Student: The target is argininosuccinate lyase from Alphaproteobacteria, possibly just one domain: MKPLLTAAAAAAVFAFQAPAYAEDLQFQLINDSSADLVEFNVSSASSDSWESNLLEGGYLAPGYEIGVLIADGATTCVYDIRGSFSDGSEAEDYGLDLCEMGGYTFTD

The starting nanobody, numbered sequentially along the chain, is: EVQLVESGGGLVKPGGSLRLSCAASGFTISDYYIAWFRQAPGKEREFVSAINDKGQIMYARSVKGRFTISRDNAKNSLYLQMNSLRAEDTAVYYCAAIPDNGFNIDEDYYDYWGQGTLVTVSS

Structure prediction before any mutation:
Amino acid sequence: MKPLLTAAAAAAVFAFQAPAYAEDLQFQLINDSSADLVEFNVSSASSDSWESNLLEGGYLAPGYEIGVLIADGATTCVYDIRGSFSDGSEAEDYGLDLCEMGGYTFTD
Amino acid sequence: EVQLVESGGGLVKPGGSLRLSCAASGFTISDYYIAWFRQAPGKEREFVSAINDKGQIMYARSVKGRFTISRDNAKNSLYLQMNSLRAEDTAVYYCAAIPDNGFNIDEDYYDYWGQGTLVTVSS
Repeated sequence: MKPLLTAAAAAAVFAFQAPAYAEDLQFQLINDSSADLVEFNVSSASSDSWESNLLEGGYLAPGYEIGVLIADGATTCVYDIRGSFSDGSEAEDYGLDLCEMGGYTFTD
Repeated sequence: EVQLVESGGGLVKPGGSLRLSCAASGFTISDYYIAWFRQAPGKEREFVSAINDKGQIMYARSVKGRFTISRDNAKNSLYLQMNSLRAEDTAVYYCAAIPDNGFNIDEDYYDYWGQGTLVTVSS
């Protein structure tokens, strides 16, 4: 069984009220790993399927960061994420409160 | 005819600021992936920052927090605000564009290039 790569998430500060934030969700995606990130997908916590690739036809090389926009019309802050890398590895992380996080960082 | 023309380069002391401009003609800048590259003496050309048609922005981590990319669709122009300049930022800066691809740091991916503008950071 192949171990999954685990990404370190940026720390989020707790706020206990459902905030009235904008419908679109923006955060910074950082690649501190040793491989190109070639696909990045999200799924709202209530969804059974991955949304389309948020990198489109591009990639995020090691040492770069990109602003990611989730504009799927959902009102939730809680998402699962998946990153697929040029070396064939994948990393998944579940139940992330993306409204509270300033960014997400992939590491080796 | 597609043209990209860079301007705003010059000599600046470390810690200083410059704002580069890239005027585009022959296409609508908001329909393109537009990037800044730079080439230091004796080095390969490297990706600095880009903005896509949806307004997503990519930065090299080496310039994060010091450089800001923006565009003005009414003037059909791309800008690079460079603050806290360092000697290692000395380079010819190029504007480059491609109509419909995802972000790519490989210079060979870009179809259109300006002539470049020289930035020298020296005490």

Tutor: All structures and binding effects here are computed predictions, not measurements.

Student: If the P99D+G102A mutant were built, would it beat the starting nanobody at binding?

Tutor: Most likely, yes, so it becomes the parent sequence. Both swaps are in CDR3. Position 99 has no lasting target contact before or after, and A102 only grazes target G57 and G58, as glycine does. The contacts don't explain the gain, though alanine may make the loop less floppy.

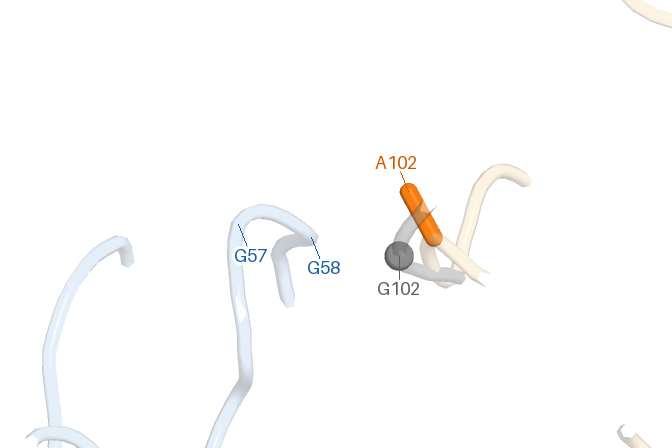
G102A beside target G57 and G58, with the old side chain gray, the new one orange and target residues blue. Throughout, dashed lines are the polar contacts of just the one model drawn; the text follows the consensus of the predictions, so the two can differ.

Student: Would Q56Y+F103Y be preferred over the parent sequence?

Tutor: No, the parent is predicted to bind far better. There, Q56 in CDR2 skims the target, while F103 in CDR3 rests on target I66 and makes a backbone hydrogen bond with target Y59. The mutant cannot be placed reliably, and neither tyrosine can be blamed alone.

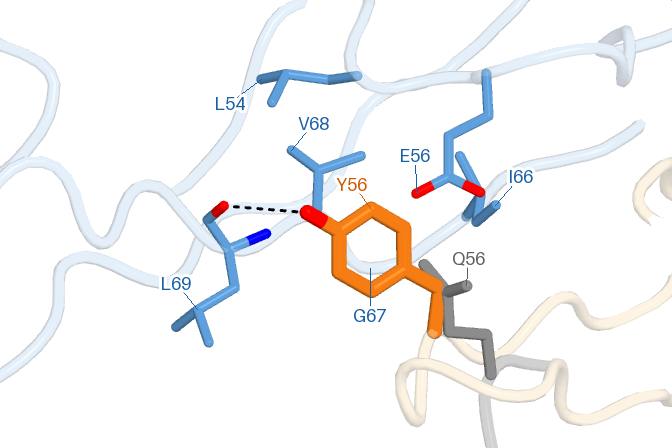
Q56Y with target L54, E56 and I66 through L69.

Student: Is F103P positive, negative or null for affinity?

Tutor: Strongly positive, by prediction, and it is carried forward. Proline keeps the backbone bond with target Y59 and the contact with target I66. Elsewhere, binder Q56 now leans on target I66, binder M58 meets target L60, and the backbone of binder D106 bonds to target Y59. Proline's ring restricts the backbone, which may hold CDR3 in a shape that fits.

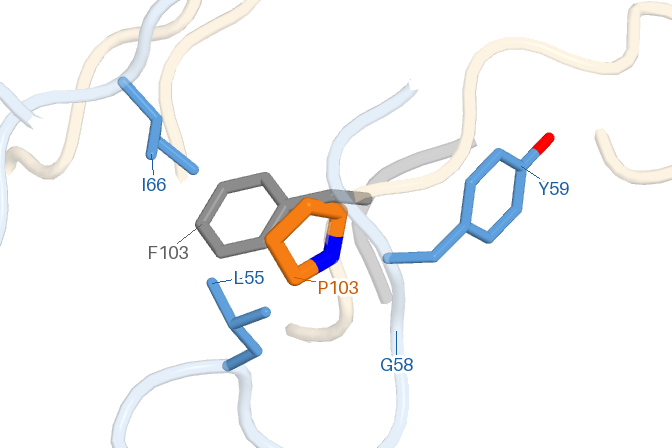
F103P with target L55, G58, Y59 and I66.

Student: Does I105M gain or lose affinity?

Tutor: It is predicted to lose a great deal. In CDR3, I105 lies against target Y59, A61 and Y64, with its backbone bonded to that Y59. Methionine keeps all this and also reaches target L60, so the contacts don't account for the loss. Perhaps this patch prefers a compact, branched side chain to a flexible one.

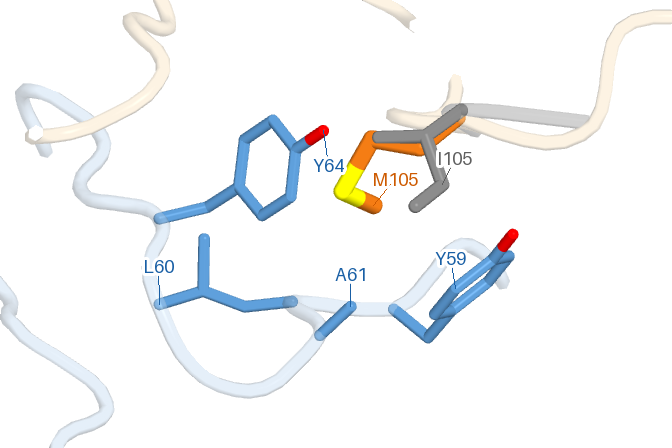
I105M with target Y59, L60, A61 and Y64.

Student: Would I98T+P103F bind better or worse than the parent sequence?

Tutor: Far worse, as modelled. Position 98 in CDR3 has no persistent target contact either way. F103 keeps proline's main contacts, but those that binder Q56, M58 and D106 gain with proline disappear. That points to the reversal at 103, although I98T may contribute.

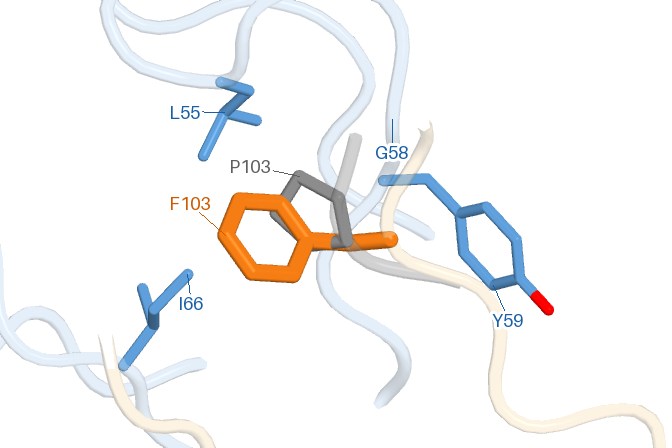
P103F with target L55, G58, Y59 and I66.

Student: If Q56Y+Y59H were built, would it beat the parent sequence?

Tutor: Probably not; it would fall far short. In CDR2, Y56 gives up glutamine's contact with target I66 and its bond to the target G67 backbone, touching target L69 instead. Binder H59 keeps the backbone pairing with target E65 and adds hydrogen bonding and packing there. However, binder M58 slips off target Y64, and binder R61 stops packing against target E65. The local gains may come at their neighbors' expense.

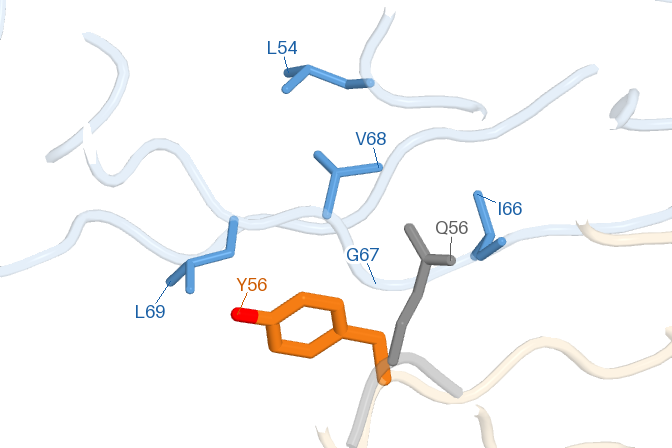
Q56Y with target L54 and I66 through L69.

Student: Would I57L+M58Y be preferred for engaging the target?

Tutor: No, the parent is expected to bind far better, and the mutant has no dependable placement. In the parent's CDR2, I57 pairs backbones with target G67, while M58 nestles among target L60, Y64 and I66. A rigid tyrosine may not fit that hydrophobic patch, but its effect isn't isolated.

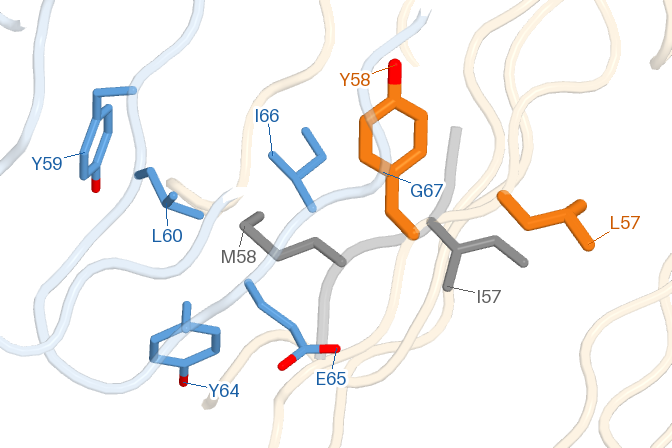
I57L+M58Y with target Y59, L60 and Y64 through G67.

Student: How does Y59D+A102V rate for affinity?

Tutor: Negative, most likely. Binder D59 still pairs with the backbone of target E65, and V102 presses on target G57, which alanine only brushes. But binder P103 and D106 lose their bonds to target Y59, and binder M58 leaves target Y64. Valine may nudge CDR3 aside, or aspartate may be unwelcome near the acidic target E65.

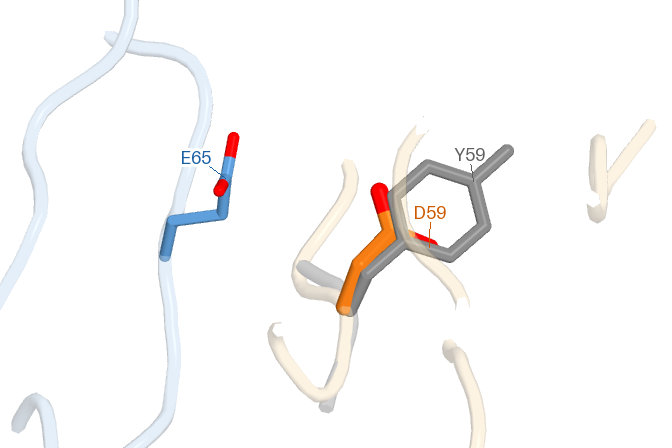
Binder Y59D beside target E65.

Student: Does P103Y+I105F gain or lose affinity?

Tutor: It loses heavily in the prediction, with no trustworthy bound structure. Binder P103 and I105 both hydrogen-bond to target Y59 through their backbones, and sit against target I66 and Y64, respectively. Aromatic replacements could crowd that surface while sacrificing proline's rigidity.

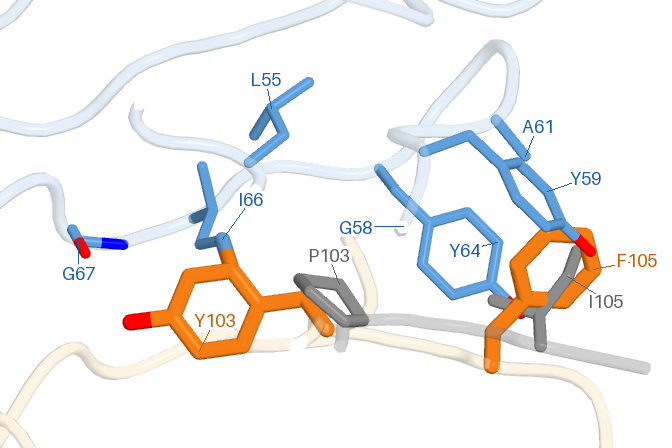
P103Y+I105F with target residues including Y59, A61, Y64 and I66.

Student: Would Q56E+I98V bind better or worse?

Tutor: Better, as computed, and it becomes the parent sequence. Binder Q56 touches target I66 and bonds to the target G67 backbone. The new glutamate lies along target G67, V68 and L69, bonding to the backbone of L69, as suits a good hydrogen-bond acceptor. Binder P103 also gains contact with target G58. V98, like isoleucine, makes no lasting contact but could act indirectly, so the credit belongs to the pair.

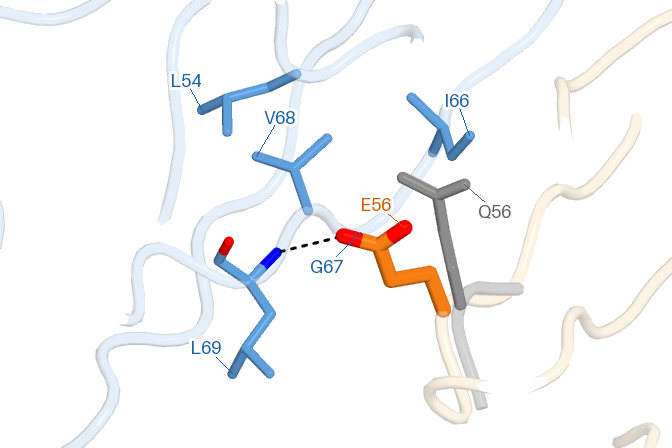
Q56E with target L54 and I66 through L69.

Student: Assuming M58D+P103T were made, would it outdo the parent sequence?

Tutor: Probably not; it would trail badly, and its position on the target is uncertain. Aspartate puts a charge where binder M58 meets the hydrophobic target L60, Y64 and I66. Threonine removes the ring lying against target L55, G58 and I66. Either could be costly.

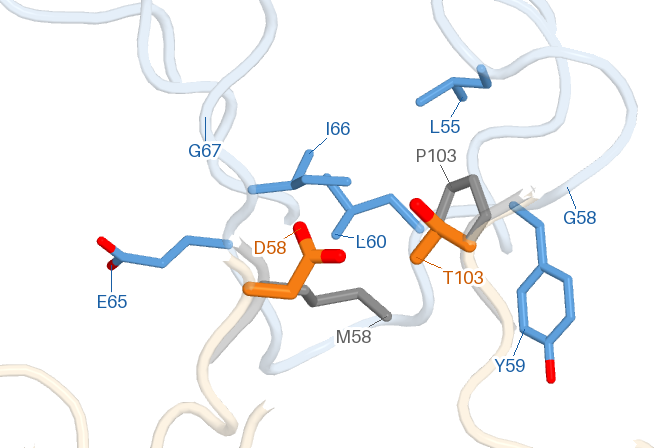
M58D+P103T laid onto the parent's pose, with target residues including Y59, L60 and I66.

Student: Would I57V+N101R be preferred over the parent sequence?

Tutor: No, predicted binding strongly favors the parent. Binder I57 bonds to target G67 through its backbone, which valine could also do, and N101 in CDR3 only skims target E56. Arginine might seem to suit that acid, yet no reliable complex emerges. The contacts leave this unexplained.

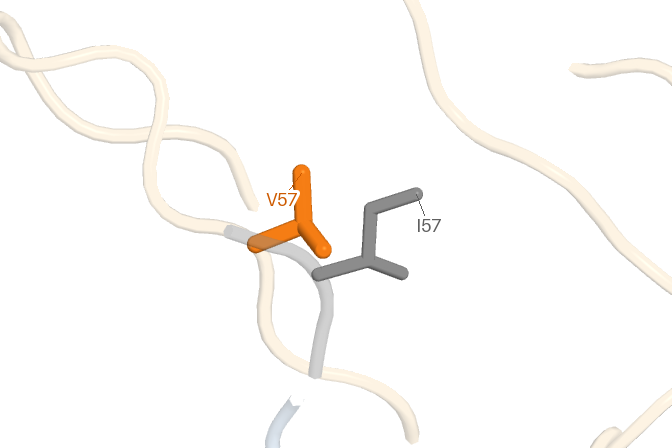
I57V, with no target residue close enough to draw.

Student: Is A102G+D106E positive, negative or null?

Tutor: Negative for affinity, most likely. Binder G102, like alanine, only grazes the target loop around G58, while binder E106 loses aspartate's backbone bond to target Y59. That missing bond or a looser CDR3 could be responsible.

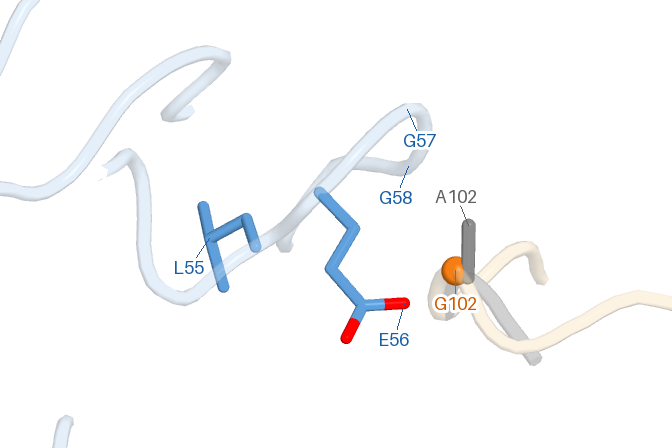
A102G with target L55 through G58.

Student: Does N104L gain or lose affinity?

Tutor: It is expected to lose a lot. N104 in CDR3 both lies against target Y59 and hydrogen-bonds to it, whereas the mutant finds no convincing placement. Leucine is similar in size but lacks the amide, suggesting that polar character matters here, for that bond or for the loop's shape.

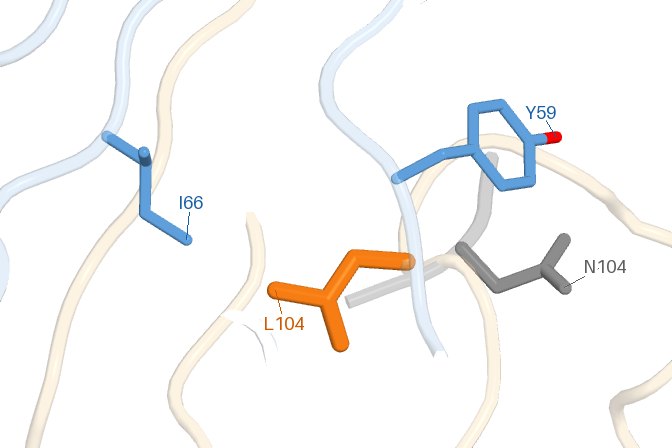
N104L laid onto the parent's pose, with target Y59 and I66.

Student: Would I57F+Y59W bind better or worse?

Tutor: Much worse, by prediction. Both CDR2 positions keep their backbone bonds, to target G67 and E65. Tryptophan adds packing against target Q28 and E65 and another bond to the latter, but binder M58 loses target Y64. The bulkier residues may shift the strand away from its hydrophobic seat.

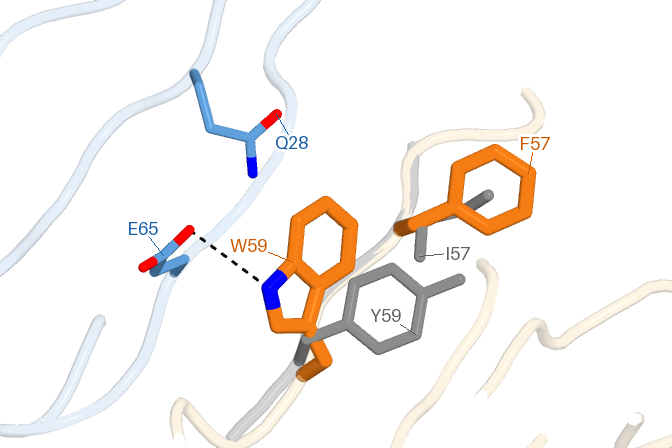
I57F+Y59W with target Q28 and E65.

Student: If I57H+A102D were built, would it beat the parent sequence?

Tutor: Probably not; it would fall short. Binder H57 retains the backbone pairing with target G67. D102 goes beyond alanine's light touch to pack against target G57 and bond to its backbone, but brings a negative charge near target E56. Binder M58 also loses target Y64, and binder P103 loses target G58. Repulsion is plausible, though histidine may share the blame.

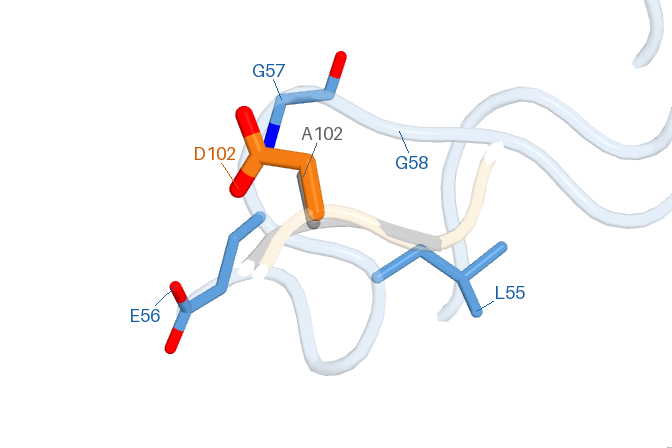
A102D with target L55, E56, G57 and G58.

Student: Would A102Q+N104W be the preferred binder?

Tutor: No, the parent is modelled as binding far better, and the mutant's placement is unresolved. Tryptophan replaces the small amide that engages target Y59, while glutamine adds length beside target L55 through G58. Either may be too large for its spot.

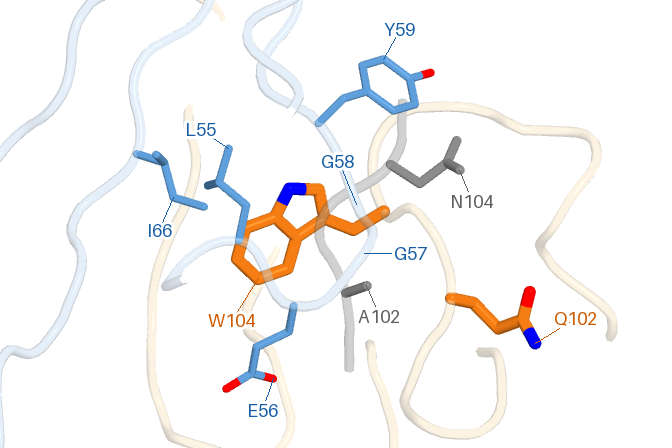
A102Q+N104W laid onto the parent's pose, with target L55 through Y59 and I66.

Student: How does E56S+P103R rate for affinity?

Tutor: Strongly negative, most likely, with no dependable bound arrangement. Serine may be too short to reach the target L69 backbone as binder E56 does. Arginine puts a flexible, charged chain where proline meets target L55, G58 and I66. Their effects can't be separated.

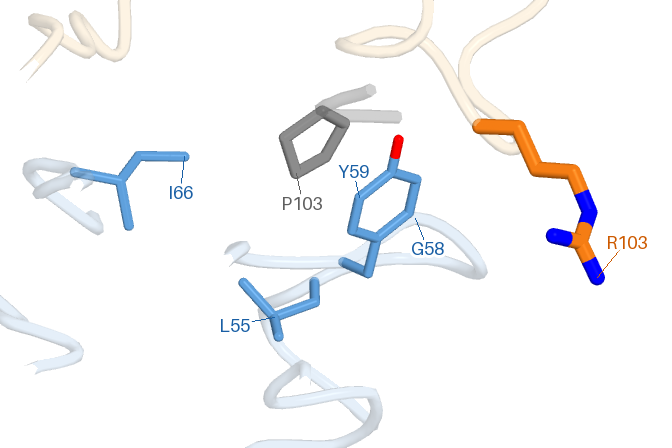
P103R laid onto the parent's pose, with target L55, G58, Y59 and I66.

Student: Which design comes out best overall?

Tutor: The one carrying Q56E+I98V+P99D+G102A+F103P. It is predicted to bind far better than the start, with a confidently modelled interface.

Its sequence is: EVQLVESGGGLVKPGGSLRLSCAASGFTISDYYIAWFRQAPGKEREFVSAINDKGEIMYARSVKGRFTISRDNAKNSLYLQMNSLRAEDTAVYYCAAVDDNAPNIDEDYYDYWGQGTLVTVSS

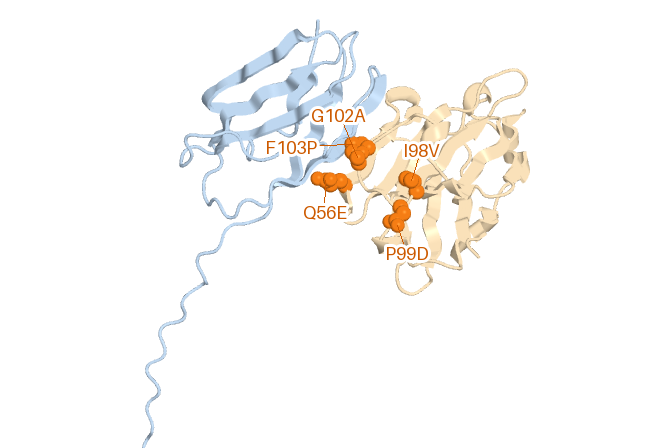
The final complex, with the target pale blue, the binder pale orange and side chains that differ from the start as orange spheres.

Student: What does this target want from a binder?

Tutor: The predictions favor pairing with its strand while holding the adjacent loop. Along the strand, binder I57, Y59 and R61 bond backbone to backbone with target G67, E65 and G63. A flexible, hydrophobic M58 covers target L60, Y64 and I66, and the binder's framework F47 and A60 also meet that Y64. Binder K54 and K64 supply positive charges for target E56 and E65, though no swap tests them.

Around target Y59, the predictions favor a rigid proline at binder 103, a small amide at 104 and a branched isoleucine at 105, each supported by a single swap. Binder E56 reaching the target L69 backbone, a small A102 and the D106 backbone bond are also favored, but on evidence from paired swaps.

They argue against bulky replacements at binder 56 through 59 and 102 through 105, and against acids facing the hydrophobic patch or target E56. Extra contacts alone are a poor guide: several mutants add some while separating binder M58 from target Y64, and each of those is predicted to bind worse.